The target is ribonuclease H from an unclassified member of the Caudoviricetes: MRLIDFKKMLKENTRNIEIYCDGAIKGVRSKGTKYGGIGIIPVQEDLFDYISIPYIGKDLTNNKLEMLAVLFTILFSLEVSQEYKGKTNINIKSDSEYTVNGYNKNLDKWINQGWKNYSGADVKNKELWQLIERVKYYLNRNRNKYYVNLQWTKGHDNEKYNELADEYAVKAKMEAYEDNDSAFSIEYAIDKANKFITKLEKKEVL
The binder is a nanobody, numbered straight along its chain, and it starts as: QVQLVESGGGLVQAGGSLRLSCAASGSFVEYYPMGWYRQAPGKQRELVAAISAPNNTKYADSVKGRFTLSRDNAKNTVYLQMNSLKPEDTAVYYCNVKSGREYWGQGTQVTVSS
Every structure and every outcome here is computed by a model; none has been checked at the bench.

What happens if Glu30, in the nanobody's first binding loop (CDR1), has its charge reversed by Glu30→Lys? The variant ranks far worse, and the starting design stays the best so far. Glu30 lies against the target's Phe184, hydrogen-bonds to Tyr188 and forms a salt bridge with Lys192. With Lys30 the model cannot settle on a binding position. A likely reason is that two positive charges, Lys30 and the target's Lys192, would now repel.

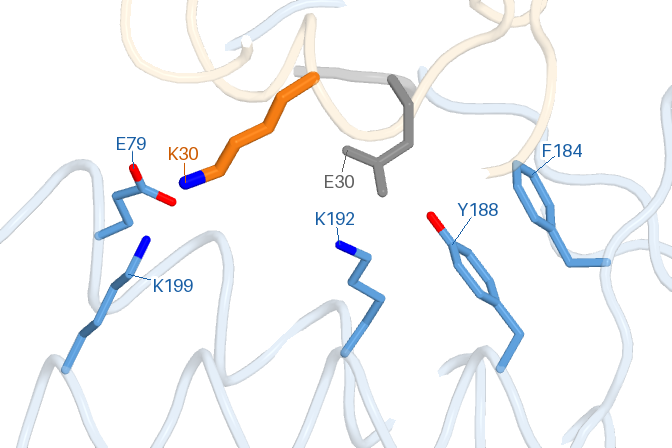
Close-up of Glu30→Lys, with the old side chain gray, the new one orange, and the target's residues, including Phe184, Tyr188 and Lys192, blue. The close-ups each come from a single predicted structure, whose polar contacts are dashed; the text follows the consensus of the predictions, so the two can differ.

Can two lightly used positions do more if both get longer, polar side chains, Pro54→Gln + Gly100→Lys? This pair ranks worse and is dropped. Pro54, in the second loop (CDR2), only grazes the target's Ser52, Lys171 and Glu175, while Gly100, in the third (CDR3), grazes Asp46, Leu47 and Phe48. Gln54 now touches Ser182 and Lys100 touches Tyr50, but the binder shifts, and its Phe28 leaves Phe72 and Leu75. Losing that greasy contact may explain the drop, though the trial cannot say which change is responsible.

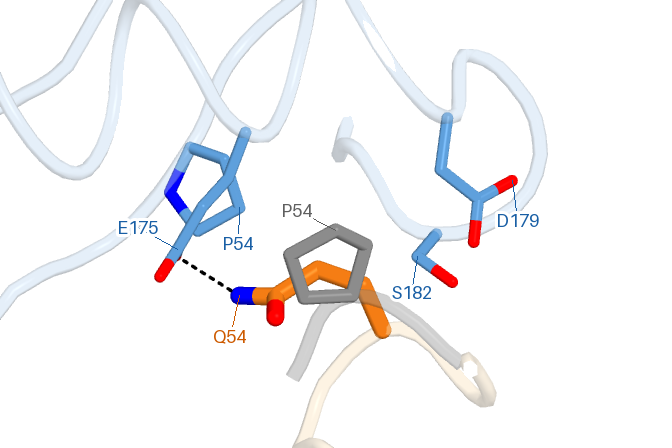
Close-up of Pro54→Gln, with the target's Pro54, Glu175, Asp179 and Ser182.

Does a greasy spot on the target prefer an aromatic ring or a flexible chain? The change is Phe28→Met, in CDR1, and it ranks better, becoming the best design so far. Both side chains touch the same target residues: Phe72, Leu75, Phe76, Glu79, Lys192 and Phe196. The only listed gain is next door, where the binder's Tyr32 now rests against Glu79. The contacts hardly explain the improvement; perhaps the flexible Met simply fits among these residues more easily.

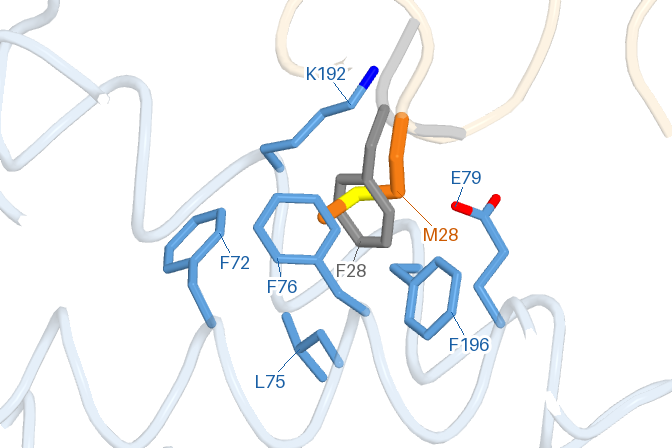
Close-up of Phe28→Met, with the target's Phe72, Leu75, Phe76, Glu79, Lys192 and Phe196.

How much does the side chain of Asn55, in CDR2, matter? Trimming it away with Asn55→Gly ranks far worse, so Asn55 stays. It hydrogen-bonds to the target's Glu175 and lies against it. Gly55 keeps no lasting contact, and the whole binder is placed differently. Glycine has no side chain with which to replace that bond, which probably contributes.

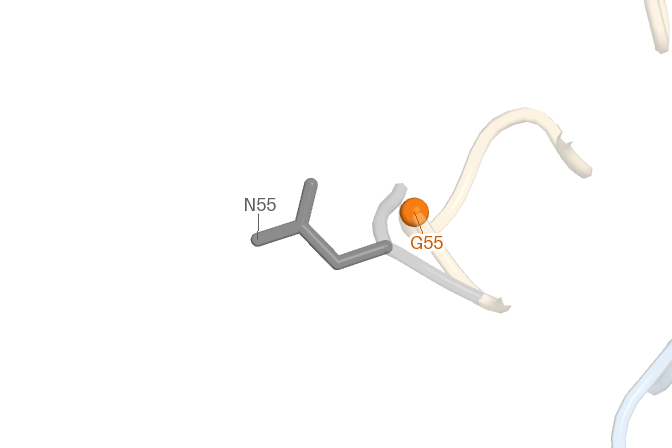
Close-up of Asn55→Gly, where no target residue is near enough to be drawn.

What is the hydroxyl group of Tyr31, in CDR1, worth? The change Tyr31→Phe removes it and nothing else, and the result ranks far worse; the best design so far is unchanged. Tyr31 sits among the target's Ile53, Phe72, Phe76, Phe184 and Lys192. With Phe31, the model finds no position it trusts. No hydrogen bond from this hydroxyl is listed, so the contacts do not explain so large a fall.

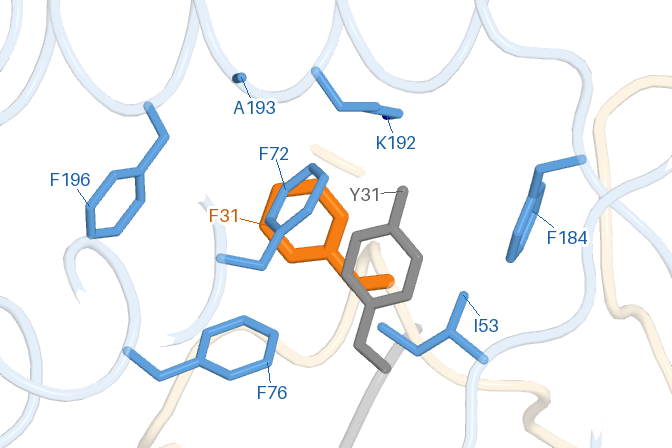
Close-up of Tyr31→Phe, with the target's Ile53, Phe72, Phe76, Phe184 and Lys192 among the residues drawn.

Can a smaller polar residue in CDR1 be paired with a greasier one in CDR3? The trial is Tyr32→Asn + Ser99→Ile, and it ranks far worse. Tyr32 covers the target's Ile51, Phe76 and Glu79 and hydrogen-bonds to Glu79; Asn32 merely skims Ile51 and Phe76. Ser99 has only slight contact with Leu47, Glu79 and Val80, whereas Ile99 settles against Glu79. Asn32 is probably too small and polar to replace the aromatic ring, but the two changes came together, so the blame cannot be assigned. Neither is kept.

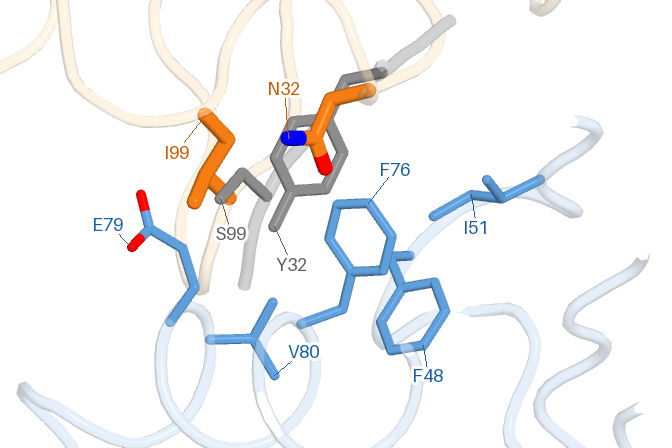
Close-up of Tyr32→Asn + Ser99→Ile, with the target's Phe48, Ile51, Phe76, Glu79 and Val80.

What if position 32 keeps its ring and loses only the hydroxyl, by Tyr32→Phe? Alone on the best design so far, this ranks far worse, and Tyr32 remains. The ring could still cover Ile51 and Phe76, but the hydrogen bond to the target's Glu79 has to go. The model offers no reliable position for the variant, so there are no new contacts to compare. The missing bond is a possible cause, not a proven one.

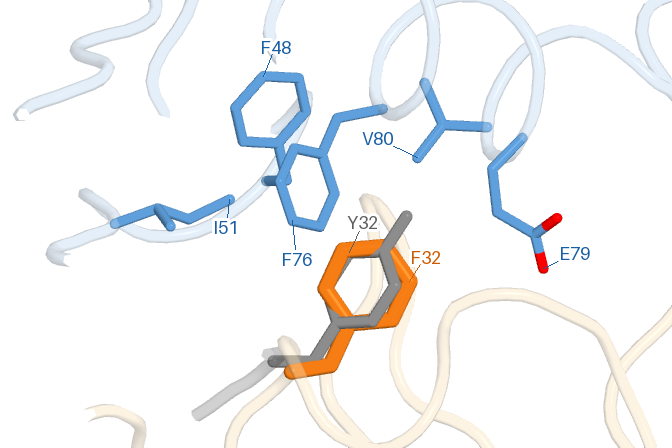
Close-up of Tyr32→Phe, with the target's Phe48, Ile51, Phe76, Glu79 and Val80.

Can Ser99, in CDR3, reach the target better with a long, flexible side chain? Ser99→Met ranks better and becomes the best design so far. Ser99 had only glancing contact with the target's Leu47, Glu79 and Val80; Met99 lies firmly against Glu79. Elsewhere, the binder's Ser27 gains a hydrogen bond to Glu79 but leaves Phe196, Glu30 now also touches Lys192, and Asn73, in the framework, hydrogen-bonds to the backbone of Ser182. The extra length of Met is the likeliest reason for the closer contact.

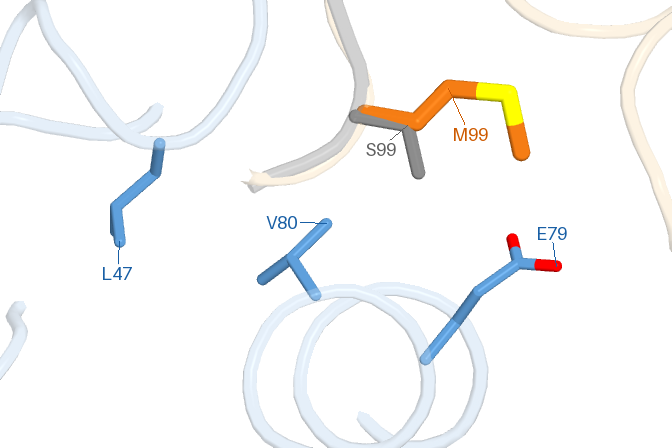
Close-up of Ser99→Met, with the target's Leu47, Glu79 and Val80.

Does position 30 need a charge, or would a greasy chain of similar length do? Glu30→Met ranks far worse, so Glu30 stays. It had held the target's Lys192 by a salt bridge and Tyr188 by a hydrogen bond, while touching Phe184. Met30 rests only against Tyr188. Nearby, the backbone of Ser27 loses its hydrogen bond to Lys192, and Tyr32 loses its own to Glu79. An uncharged side chain cannot pair with Lys192, which probably weakens the modelled interaction.

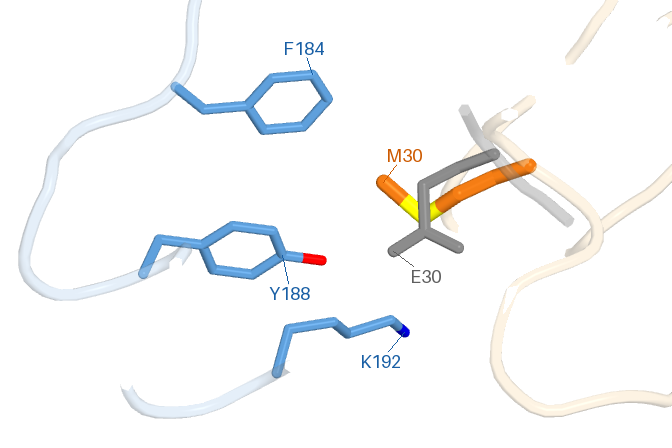
Close-up of Glu30→Met, with the target's Phe184, Tyr188 and Lys192.

Could a long, positive side chain at position 54, in CDR2, find a partner? The change Pro54→Arg ranks far worse and is not carried forward. The binder's Pro54 lies against the target's own Pro54 and Glu175. Despite the negative charge of Glu175, the model reaches no dependable placement with Arg54. Arginine's much greater bulk may be hard to fit here.

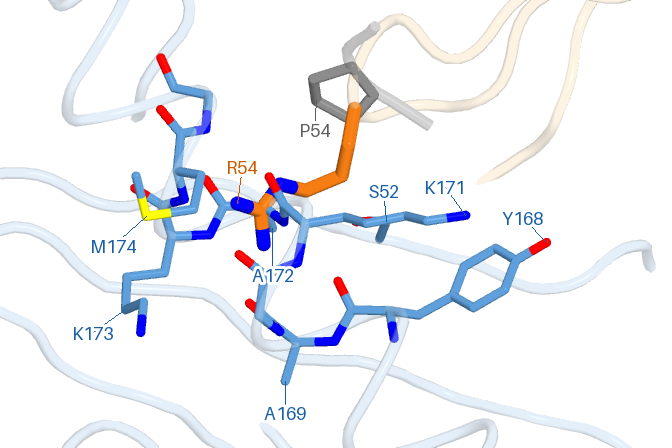
Close-up of Pro54→Arg, with the target's Ser52, Tyr168, Lys171, Ala172 and Glu175 among the residues drawn.

What if a polar residue goes into CDR1 and a greasy one into CDR3, by Met28→Asn + Gly100→Leu? The pair ranks far worse, leaving the best design so far as it was. Met28 touches the target's Phe72, Leu75, Phe76, Glu79, Lys192 and Phe196, while the backbone of Gly100 hydrogen-bonds to the backbone of Leu47. With both changes, the binding position becomes uncertain. Polar Asn28 is a plausible misfit among so many greasy residues, but Leu100 may share the blame.

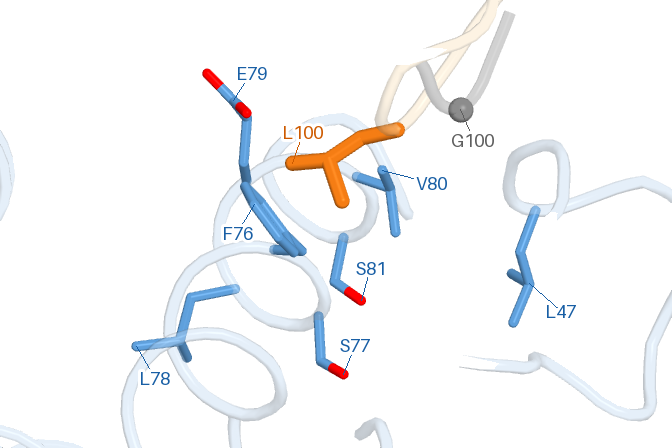
Close-up of Gly100→Leu, with the target's Leu47, Phe76, Glu79 and Val80 among the residues drawn.

Does Phe32 fare differently when a negative charge is added in CDR2, as Tyr32→Phe + Ser52→Asp? This combination ranks better and becomes the best design so far. Phe32 gives up the hydrogen bond to the target's Glu79 but stays against Phe48, Ile51 and Phe76, and adds Val80. Asp52 barely meets the target's Ser52, much as the binder's Ser52 did. The binder's Pro54 gains contact with Ser52 and Ala172, while Ser27 returns to Phe196 but loses its hydrogen bonds to Glu79 and Lys192. A ring without a hydroxyl suits these greasy neighbours, yet Tyr32→Phe failed alone before Met99 was present, so neither change earns the credit by itself.

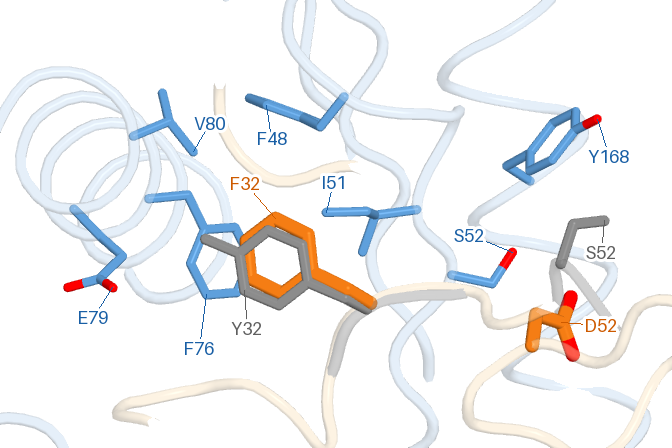
Close-up of Tyr32→Phe + Ser52→Asp, with the target's Phe48, Ile51, Ser52, Phe76, Val80 and Tyr168 among the residues drawn.

Is the hydroxyl of Tyr31 still worth something in this new setting? Tyr31→Phe now ranks about level, so the best design so far keeps its Tyr. Phe31 holds on to the target's Ile53, Phe76, Phe184 and Lys192, swapping Phe72 for Tyr188. The binder's Asp52 also picks up a hydrogen bond to Tyr50. The ring probably supplies most of what matters here; why the same change did so badly earlier is not clear from the contacts.

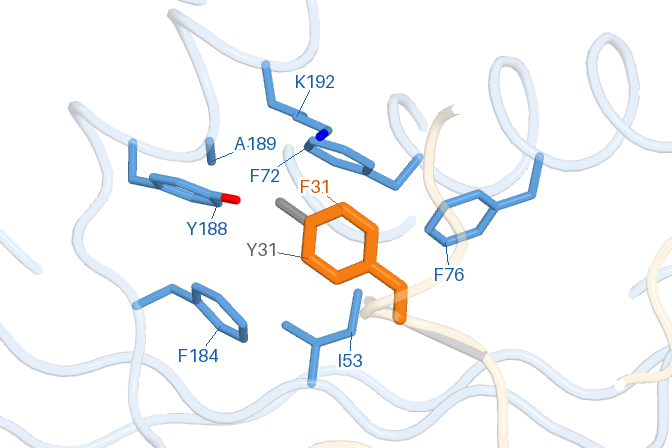
Close-up of Tyr31→Phe, with the target's Ile53, Phe72, Phe76, Phe184, Tyr188 and Lys192 among the residues drawn.

Would the original aromatic ring at position 28 suit the updated design? Met28→Phe ranks worse, and Met28 is retained. Either side chain meets the target's Phe72, Leu75, Phe76, Lys192 and Phe196. The losses are in the neighbours: Tyr31 leaves Lys192, Phe32 leaves Val80, and Pro54 leaves Ala172. The stiffer ring may be harder for the surrounding loops to accommodate.

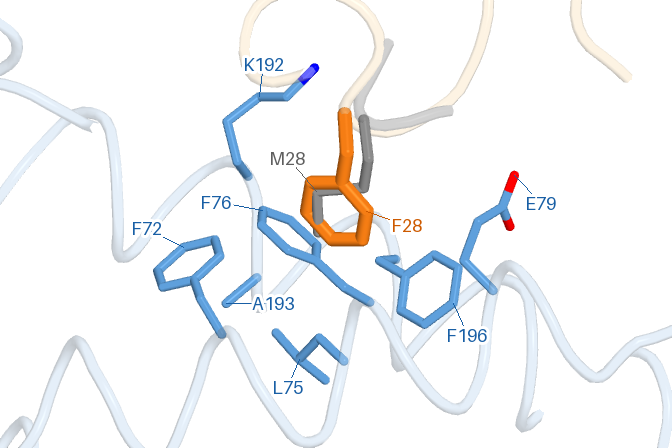
Close-up of Met28→Phe, with the target's Phe72, Leu75, Phe76, Lys192 and Phe196 among the residues drawn.

Can small Ser27, at the edge of CDR1, be enlarged to cover more of the target? Ser27→Trp ranks worse and is set aside. Ser27 touches only Phe196; Trp27 reaches Lys195, Phe196 and Lys199. Meanwhile Tyr31 loses Lys192 and Met99 loses Glu79. The bulk of Trp may disturb its neighbours more than the added contact helps.

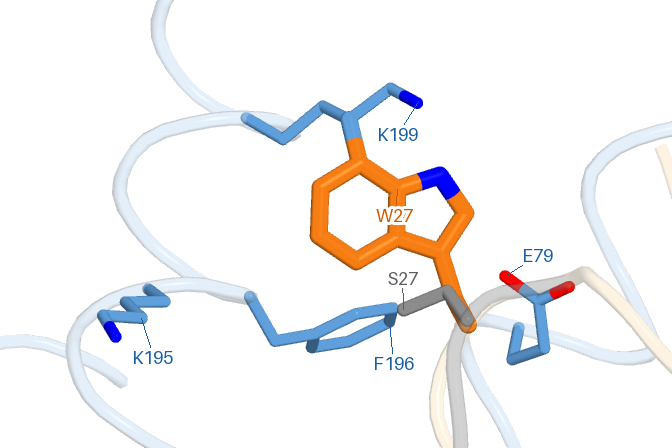
Close-up of Ser27→Trp, with the target's Glu79, Lys195, Phe196 and Lys199.

With the neighbours now changed, can position 30 do without its charge? Glu30→Met again ranks far worse. Glu30 still has its salt bridge with the target's Lys192, its hydrogen bond to Tyr188 and its contact with Phe184; Met30 just grazes Lys192, and the binder adopts a different pose. As before, the missing negative charge is the likeliest reason.

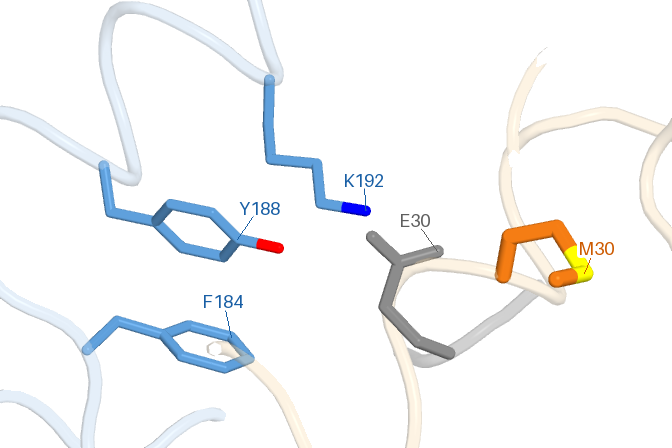
Close-up of Glu30→Met, with the target's Phe184, Tyr188 and Lys192.

And does Arg at position 54 find a better home in the improved design? Pro54→Arg ranks far worse here too, so Pro54 stays. It lies against the target's Ser52, Pro54, Ala172 and Glu175. Arg54 does hydrogen-bond to Ser52 and touch Tyr168 and Lys171, but Tyr31 leaves Phe72 and Lys192, and Lys98 loses its hydrogen bond to the backbone of Glu45. Placing a large positive side chain beside Lys171 is probably unfavourable.

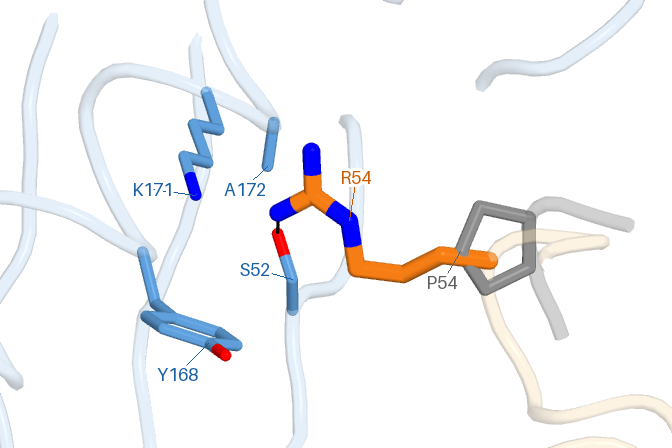
Close-up of Pro54→Arg, with the target's Ser52, Tyr168, Lys171 and Ala172.

Will a larger ring in CDR1 and a greasy residue in CDR2 help, as Tyr31→Trp + Asn56→Leu? The two together rank far worse, and neither is adopted. Trp31 abandons the target's Ile53, Phe72, Phe76 and Phe184 for Lys192, Lys195 and Phe196. Asn56 had only slight contact with Lys171 and Glu175, and Leu56 has nothing lasting. The binder shifts, and Glu30 loses its hydrogen bond to Tyr188. Trp may be too large for the space Tyr31 fills, but Leu56 cannot be cleared.

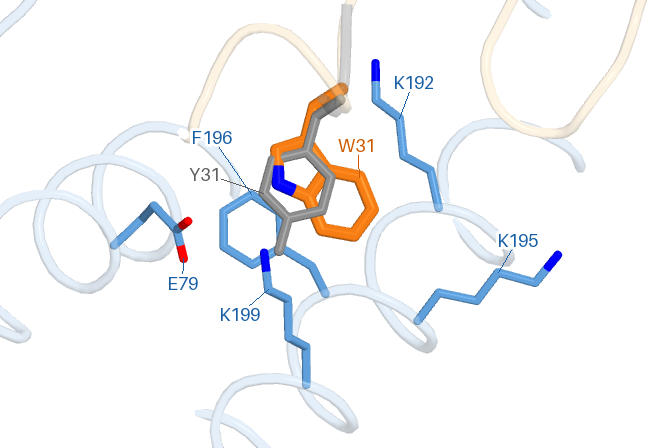
Close-up of Tyr31→Trp, with the target's Lys192, Lys195 and Phe196 among the residues drawn.

The overall best design carries Phe28→Met, Tyr32→Phe, Ser52→Asp and Ser99→Met, and is predicted to rank far better than the start: QVQLVESGGGLVQAGGSLRLSCAASGSMVEYFPMGWYRQAPGKQRELVAAIDAPNNTKYADSVKGRFTLSRDNAKNTVYLQMNSLKPEDTAVYYCNVKMGREYWGQGTQVTVSS

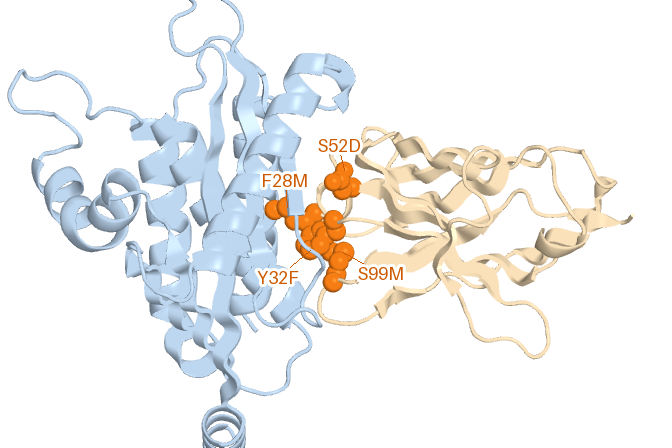
The whole final complex, with the target pale blue, the binder pale orange, and the side chains that differ from the start as orange spheres.

What does this target want from a binder? The predictions favor a CDR1 that combines greasy contact with one well-placed negative charge. Position 28 does best with flexible, greasy Met, which outranks Phe in both comparisons, against the target's Phe72, Leu75, Phe76 and Phe196. Position 30 wants Glu, facing Lys192 and Tyr188; both Lys and Met fail there. Position 31 wants a ring of modest size: Tyr is the safe choice, Phe is equal only in the later design, and Trp failed in company with another change. At position 32, Phe works alongside Asp52 and Met99 but failed in an earlier setting.

In CDR2, compact Pro54 is favored over Arg, and Asn55 over Gly, though Asn55 was tested only once. In CDR3, Met99 is favored over Ser for its reach to Glu79. Lys98 and Arg101 pair with the target's Asp49 and Glu83 in the final model, but neither was varied. Gly100 was changed only alongside other residues, so its importance remains open.

The things to avoid are a positive or neutral side chain facing Lys192, Arg at position 54, and extra bulk at position 27. A gain in contacts is no guarantee either: Trp27 and Arg54 both find new partners and still rank lower.